Nanobody design against a peptidase C39 domain-containing protein

The target is a peptidase C39 domain-containing protein from Candidatus Pacearchaeota: MMVQIPYYEQETNYTCGPACMRMVLGSLGIKKSEKQITKLIGTNKIRGTNHRDFLSVVEKYKLRYSVQREATIDELKYFYKNHYKIIVCYFHPTEKIGHYAVVRKLTPTKITLMDPVDGPNKTYSLSYFQKIWSSRKTYNKERSWLMAIRN

The starting nanobody, numbered sequentially rather than by an antibody scheme: QVQLVESGGGLVQPGGSLRLSCAASGSTDDILNRGWYRQAPGKQRELVAHILPLGRARYADSVKGRFTISRDNAKNTVYLQMNSLKPEDTAVYYCNENWNFYESDEGPVVGRDSSWGQGTQVTVSS

The two are predicted to dock like this:
């Protein structure tokens, strides 16, 4: 199922976290610039955005959230089915760094990401995504991390 | 508003077993995160076990291998099977329900707007 999420490209090489949160907030009717979100989160060019940094945003706006480590594909599908906006952290195969993206669409075999670098329709097979999602080369070196957010 | 009711506590000898239940009244919502915490006299409330919507569980180190958390979403009920009970397991046991969940590298963190039951006493004594 397709979710209507506004696409925003990251404005710097280290702001994929703020860009993803901007997309999520926009889909919930909360309009903020990347710079406003970067300041709220504390993103910087040395460490980017750590997983826990997102909490400041969801607490500020009183959003419901589930932040999970070592999540399964079935759990990812469960949150998608339940209309959560989902940020994932995975090892980007071209940039070779931890990277955030927003889940746009899930089918039984494919994931489509709104990716702050690769555009609004970056698609992987789920089996390949699971490999790059479960890598310890992500932010905080955590495997299969997700943050699910809703009103 | 969800009301949580614990049951199954009591007095048991060391090595014994108890099964705690936590029934939630009101609408069923399988997405809610549920768990068991305990508080001994003079101590802070501590995590015992946590269970995610699809059944993946986390345990405090002190209870691993002895306690099992499970959930029955059709009955809106969470269970804690406690085996090989020890005197240090003596506490009031509280069930917890929360829309919000955050798992840190040091374990689950109690989220904003948690709902708690009234508690059930477990006493492990000769």

Every structure and binding effect here is computed, not measured.

We begin with R56S, R58S, F101Y and E103Q in the binder. R56 salt-bridges to target E75, R58 grazes target R69 and E70, and F101 and E103 pair backbones with the target strand at Y65 and V67. Predicted affinity is far lower. The pairing survives, but S56 offers E75 only a hydrogen bond, so the lost charge is one suspect.

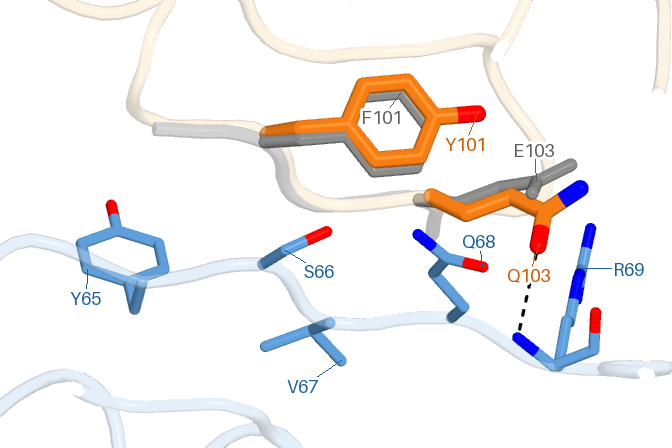
F101Y and E103Q beside target Y65 to R69, with old side chains gray, new ones orange and target residues blue. Only one of the repeated predictions is pictured each time, with dashes for its possible hydrogen bonds; a bond that most other predictions lack is treated as absent in the text.

Next come L54G, F101L, G111A and R112W. L54 rests on target D74, E75 and Y78, F101 on S66 and Q68, G111 skims Y65, and R112 salt-bridges to E59. This ranks worse. Glycine gives up most of the helix contact and tryptophan loses the bridge; either could matter.

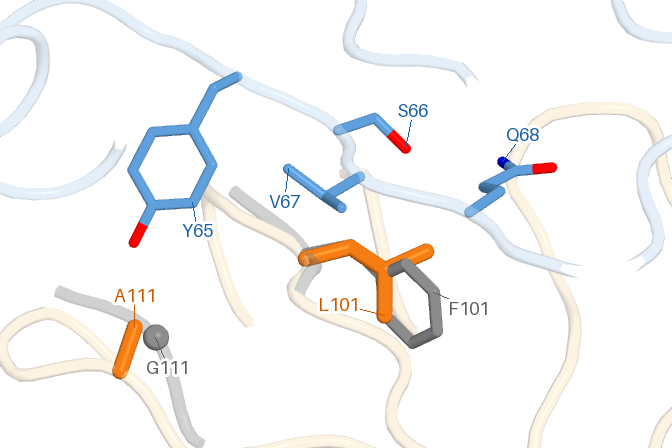
F101L and G111A with target Y65 to Q68.

Step three tries L54K, R58I, F101I and Y102N, changing those same residues at 54, 58 and 101, plus the tyrosine lying against target R52, L55 and V67. It ranks far worse. No reliable pose emerges, so contacts cannot explain why.

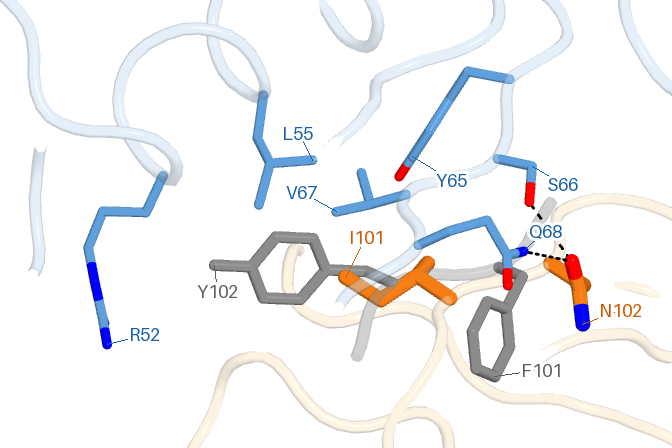
F101I and Y102N with target R52, L55 and Y65 to Q68.

Now take L52T, R56L, W99E and N100D. Binder L52 brushes target Q68 and E75, R56 bridges to E75, W99 leans on R64, and N100 hydrogen-bonds to the Y65 backbone. The set is predicted to diminish binding greatly, again without a trustworthy pose to interpret.

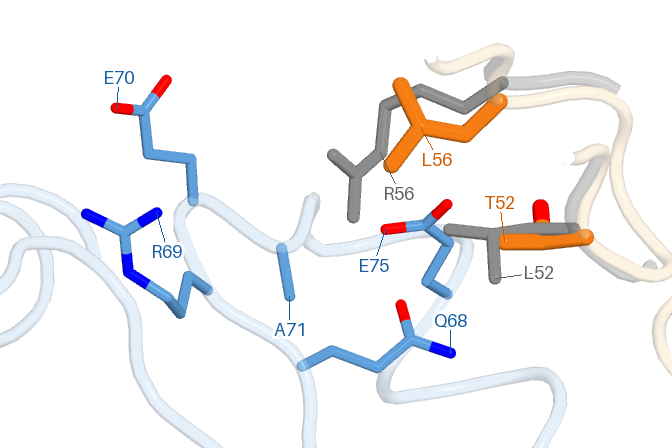
R56L and L52T laid onto the earlier pose, near target Q68 to A71 and E75.

Step five pairs N100S, at that Y65 contact, with D105P, where aspartate hardly reaches target R69 and E142. Predicted affinity is higher, and this becomes the baseline. Serine keeps the hydrogen bond, while proline settles against R69 and E142. Removing an acid near E142 or stiffening the CDR3 loop may help.

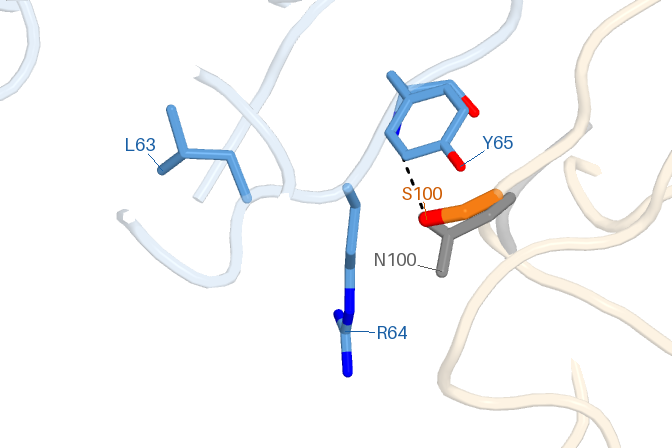
N100S with target L63, R64 and Y65.

From there we try L52N, S100L, E103D and P105N. Binder L52 now touches target Q68, while S100 holds Y65, E103 holds V67 and R69, and P105 meets R69 and E142. The result ranks far worse. The pose shifts, L100 moves to target R52, L55 and V67, and D103 loses its backbone pairing, suggesting the loop has slipped along the strand.

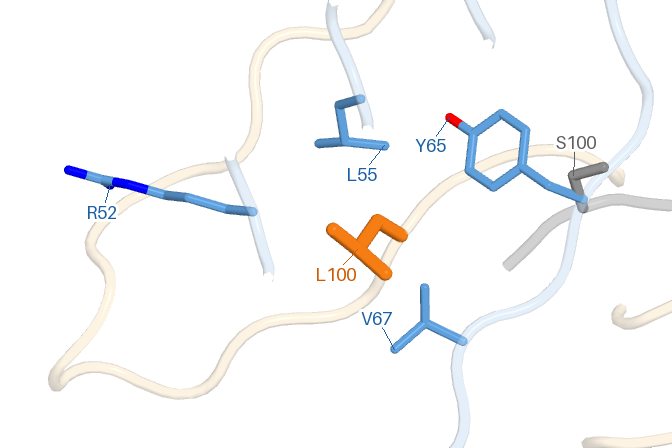
S100L with target R52, L55, Y65 and V67, the old binder laid onto the new pose.

Step seven combines L52R, P53I, Y102N and G111T. The old residues touch target Q68, Y78, the R52/L55/V67 patch and, faintly, Y65, respectively. Predicted affinity is much lower. The new arginine bridges to E75 and I53 gains helix contacts, but N102 reaches only L55. A small polar group probably covers this greasy patch poorly.

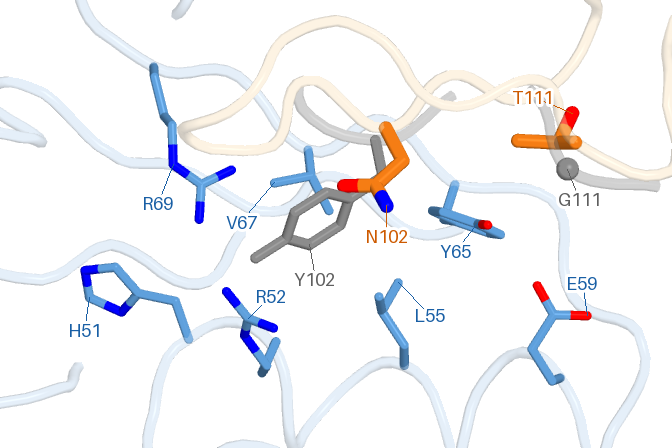
Y102N and G111T with target R52, L55, Y65 and V67.

Consider P53I, P108V, V109Y and R112E. P53 sits on target Y78, P108 and V109 have no lasting partner, and R112 now only grazes E59 and K62. These are predicted to boost binding, and all four join the baseline. I53 stays on Y78, while Y109 lies against E59 and hydrogen-bonds to it. That added contact may contribute, though no mutation is isolated.

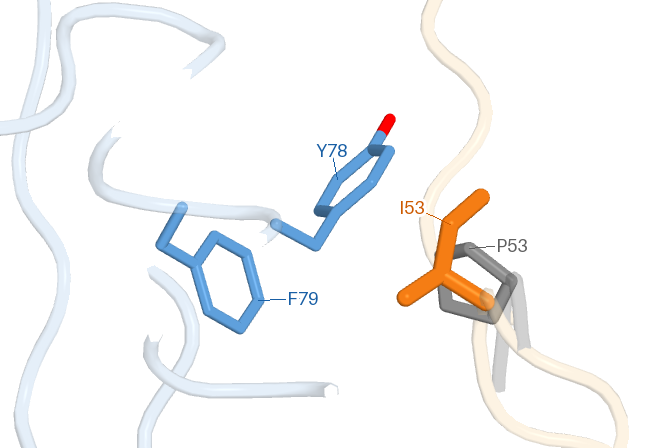
P53I with target Y78 and F79.

Step nine makes S100G and Y109F, where the old residues hydrogen-bond to target Y65 and E59, respectively. It ranks far worse. F109 still contacts E59 and adds L55, but G100 scarcely meets Y65. Glycine may loosen the loop where it joins the strand.

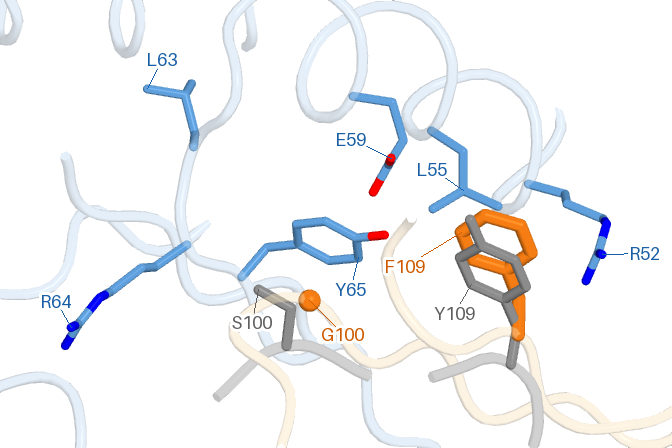
Y109F and S100G with target L55, E59 and Y65.

Then we have I31F, R58K, W99F and Y102L. I31 has no steady partner by now, R58 engages target R69 and E70, W99 lies on R64, and Y102 covers H51, R52, L55 and V67. This ranks better and is the new baseline. F31 stays free, F99 keeps R64, and L102 keeps R52, L55 and V67. K58 retains a bond to the R69 backbone, losing both the E70 bridge and a close approach to R69's positive charge. Less repulsion or snugger hydrophobic packing could explain the gain.

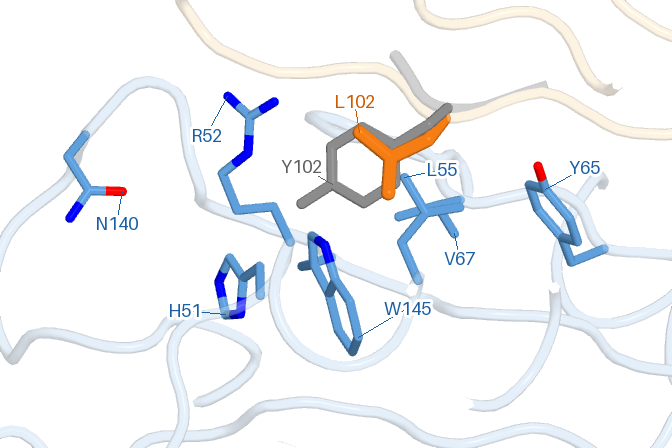
Y102L with target H51, R52, L55 and V67.

Step eleven is L52P with L54I. Binder L52 just reaches target Q68 and E75, and L54 lies across D74, E75 and Y78. Predicted affinity is lower. I54 trades D74 and E75 for F79 and a backbone bond to Q68, and K58 releases R69, suggesting a distorted CDR2 loop.

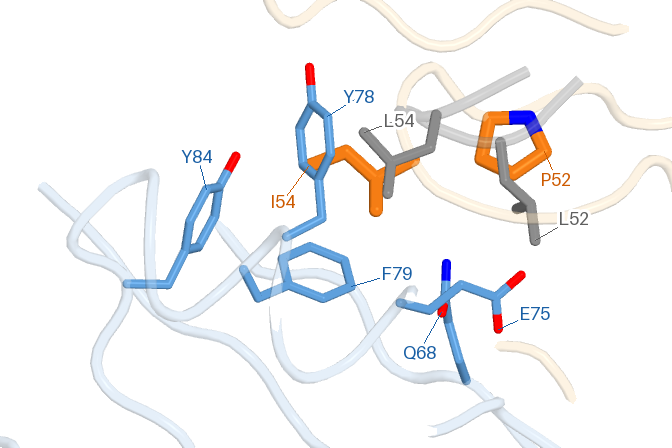
L54I and L52P with target Q68, E75, Y78 and F79, the old binder laid onto the new pose.

We turn to D30S, I53V, E103D and P105I. D30 salt-bridges to target R64, I53 touches Y78, E103 contacts V67 through R69, and P105 meets E142. The combination ranks worse. D103 gains a bridge to R69 but loses Q68 and its bond to the R69 backbone, while F101's packing slips. The shorter acid may fit less well.

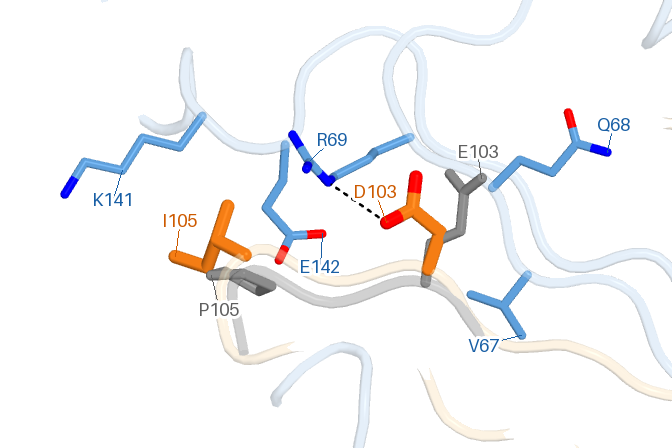
E103D and P105I with target V67, Q68, R69 and E142.

Step thirteen repeats D30S, now with P105E, again changing the contacts with target R64 and E142. Predicted affinity is about the same, so the baseline stays. The bridge disappears and E105 sits near a like charge, which suggests neither position is decisive.

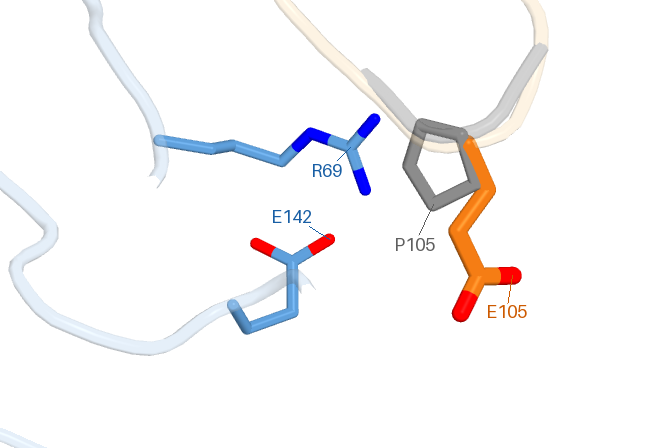
P105E with target R69 and E142.

Now come L32M, I53M, F99K and S104Y. L32 contacts target S66, I53 Y78 and F99 R64, while S104 skims R52 and R69. This is predicted to diminish binding. M32 loses its partner and K99 puts a positive charge beside R64, both plausible costs.

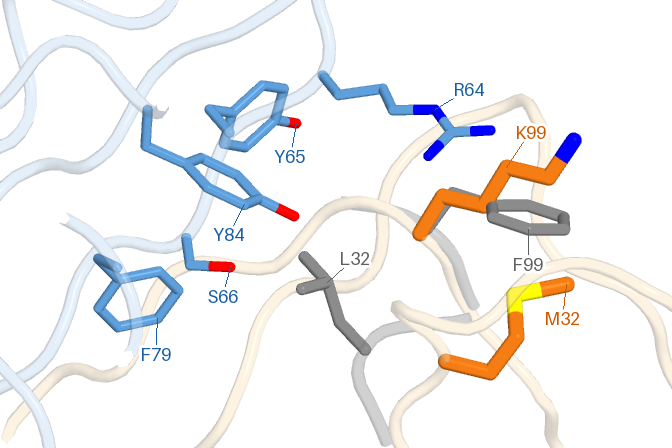
F99K and L32M with target R64, Y65 and S66.

Step fifteen brings R56N, F99W, S100D and E106Y. R56 engages target E70, T72 and E75, F99 and S100 hold R64 and Y65, and E106 is free. Predicted affinity is far lower. Without a dependable pose, the cause stays open.

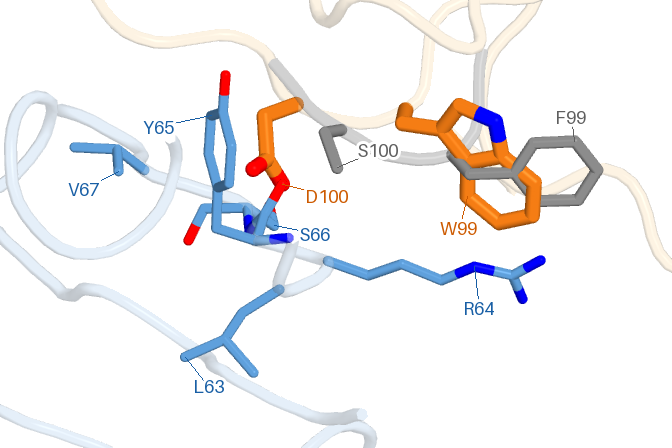
F99W and S100D laid onto the earlier pose, beside target L63 to V67.

Next are F101W and E106T. F101 pairs with the target strand and covers S66 and Q68; E106 has no stable contact. The ranking is essentially unchanged, and neither is kept. W101 preserves those contacts and adds a hydrogen bond to S66, so a larger ring apparently fits.

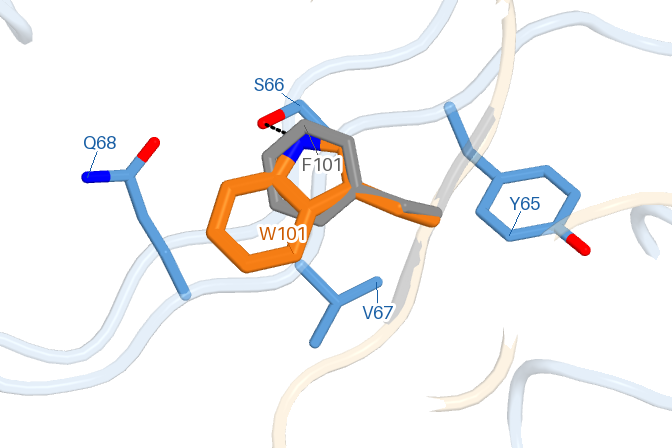
F101W with target Y65 to Q68.

Step seventeen tries Y109L and E112I. Y109 rests on target L55 and E59, and E112 sits near E59's like charge. This ranks about level, leaving the baseline in place. L109 barely reaches L55 and I112 touches nothing steadily. Lost packing and relieved repulsion may cancel, or both may be minor, which would point to S100G in step nine.

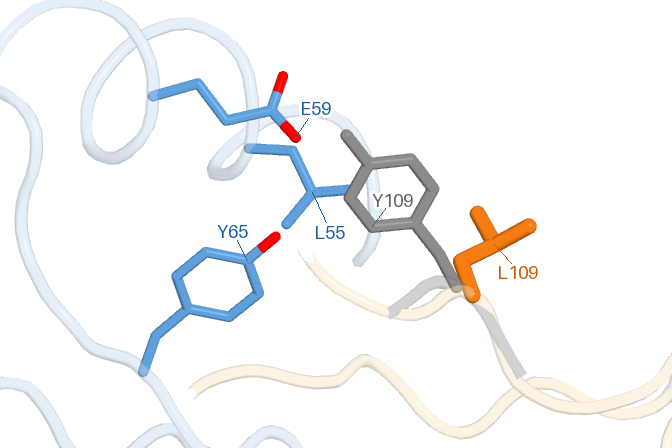
Y109L with target L55, E59 and Y65.

The best design is that of step ten, carrying N100S, D105P, P53I, P108V, V109Y, R112E, I31F, R58K, W99F and Y102L. It ranks far better than the start, with a confidently predicted interface: QVQLVESGGGLVQPGGSLRLSCAASGSTDDFLNRGWYRQAPGKQRELVAHILILGRAKYADSVKGRFTISRDNAKNTVYLQMNSLKPEDTAVYYCNENFSFLESPEGVYVGEDSSWGQGTQVTVSS

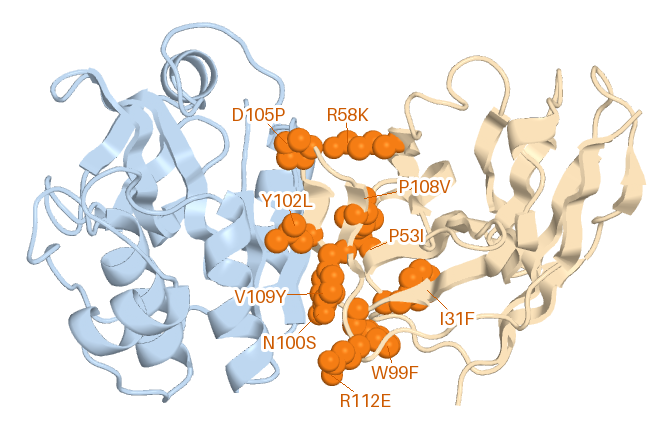
The final complex, target pale blue and binder pale orange, with side chains that differ from the start as orange spheres.

So what does this target want? The predictions favor a CDR3 that pairs with its strand at Y65 and V67, through binder positions 101 and 103. They favor an uncharged aromatic at 99 against target R64, serine at 100, phenylalanine or tryptophan at 101, and glutamate at 103. Position 102 suits a hydrophobic side chain, such as leucine, on target R52, L55 and V67. In CDR2, they favor isoleucine at 53 and leucine at 54 against the helix around target Y78, with arginine at 56 reaching E75. Binder positions 30, 105, 106, 109 and 112 appear more forgiving.

The predictions argue against replacing binder L52, L54 or R56, charging position 99, putting glycine, leucine or aspartate at 100, and placing asparagine at 102. Each was tested only alongside other mutations, so these cautions remain inferences.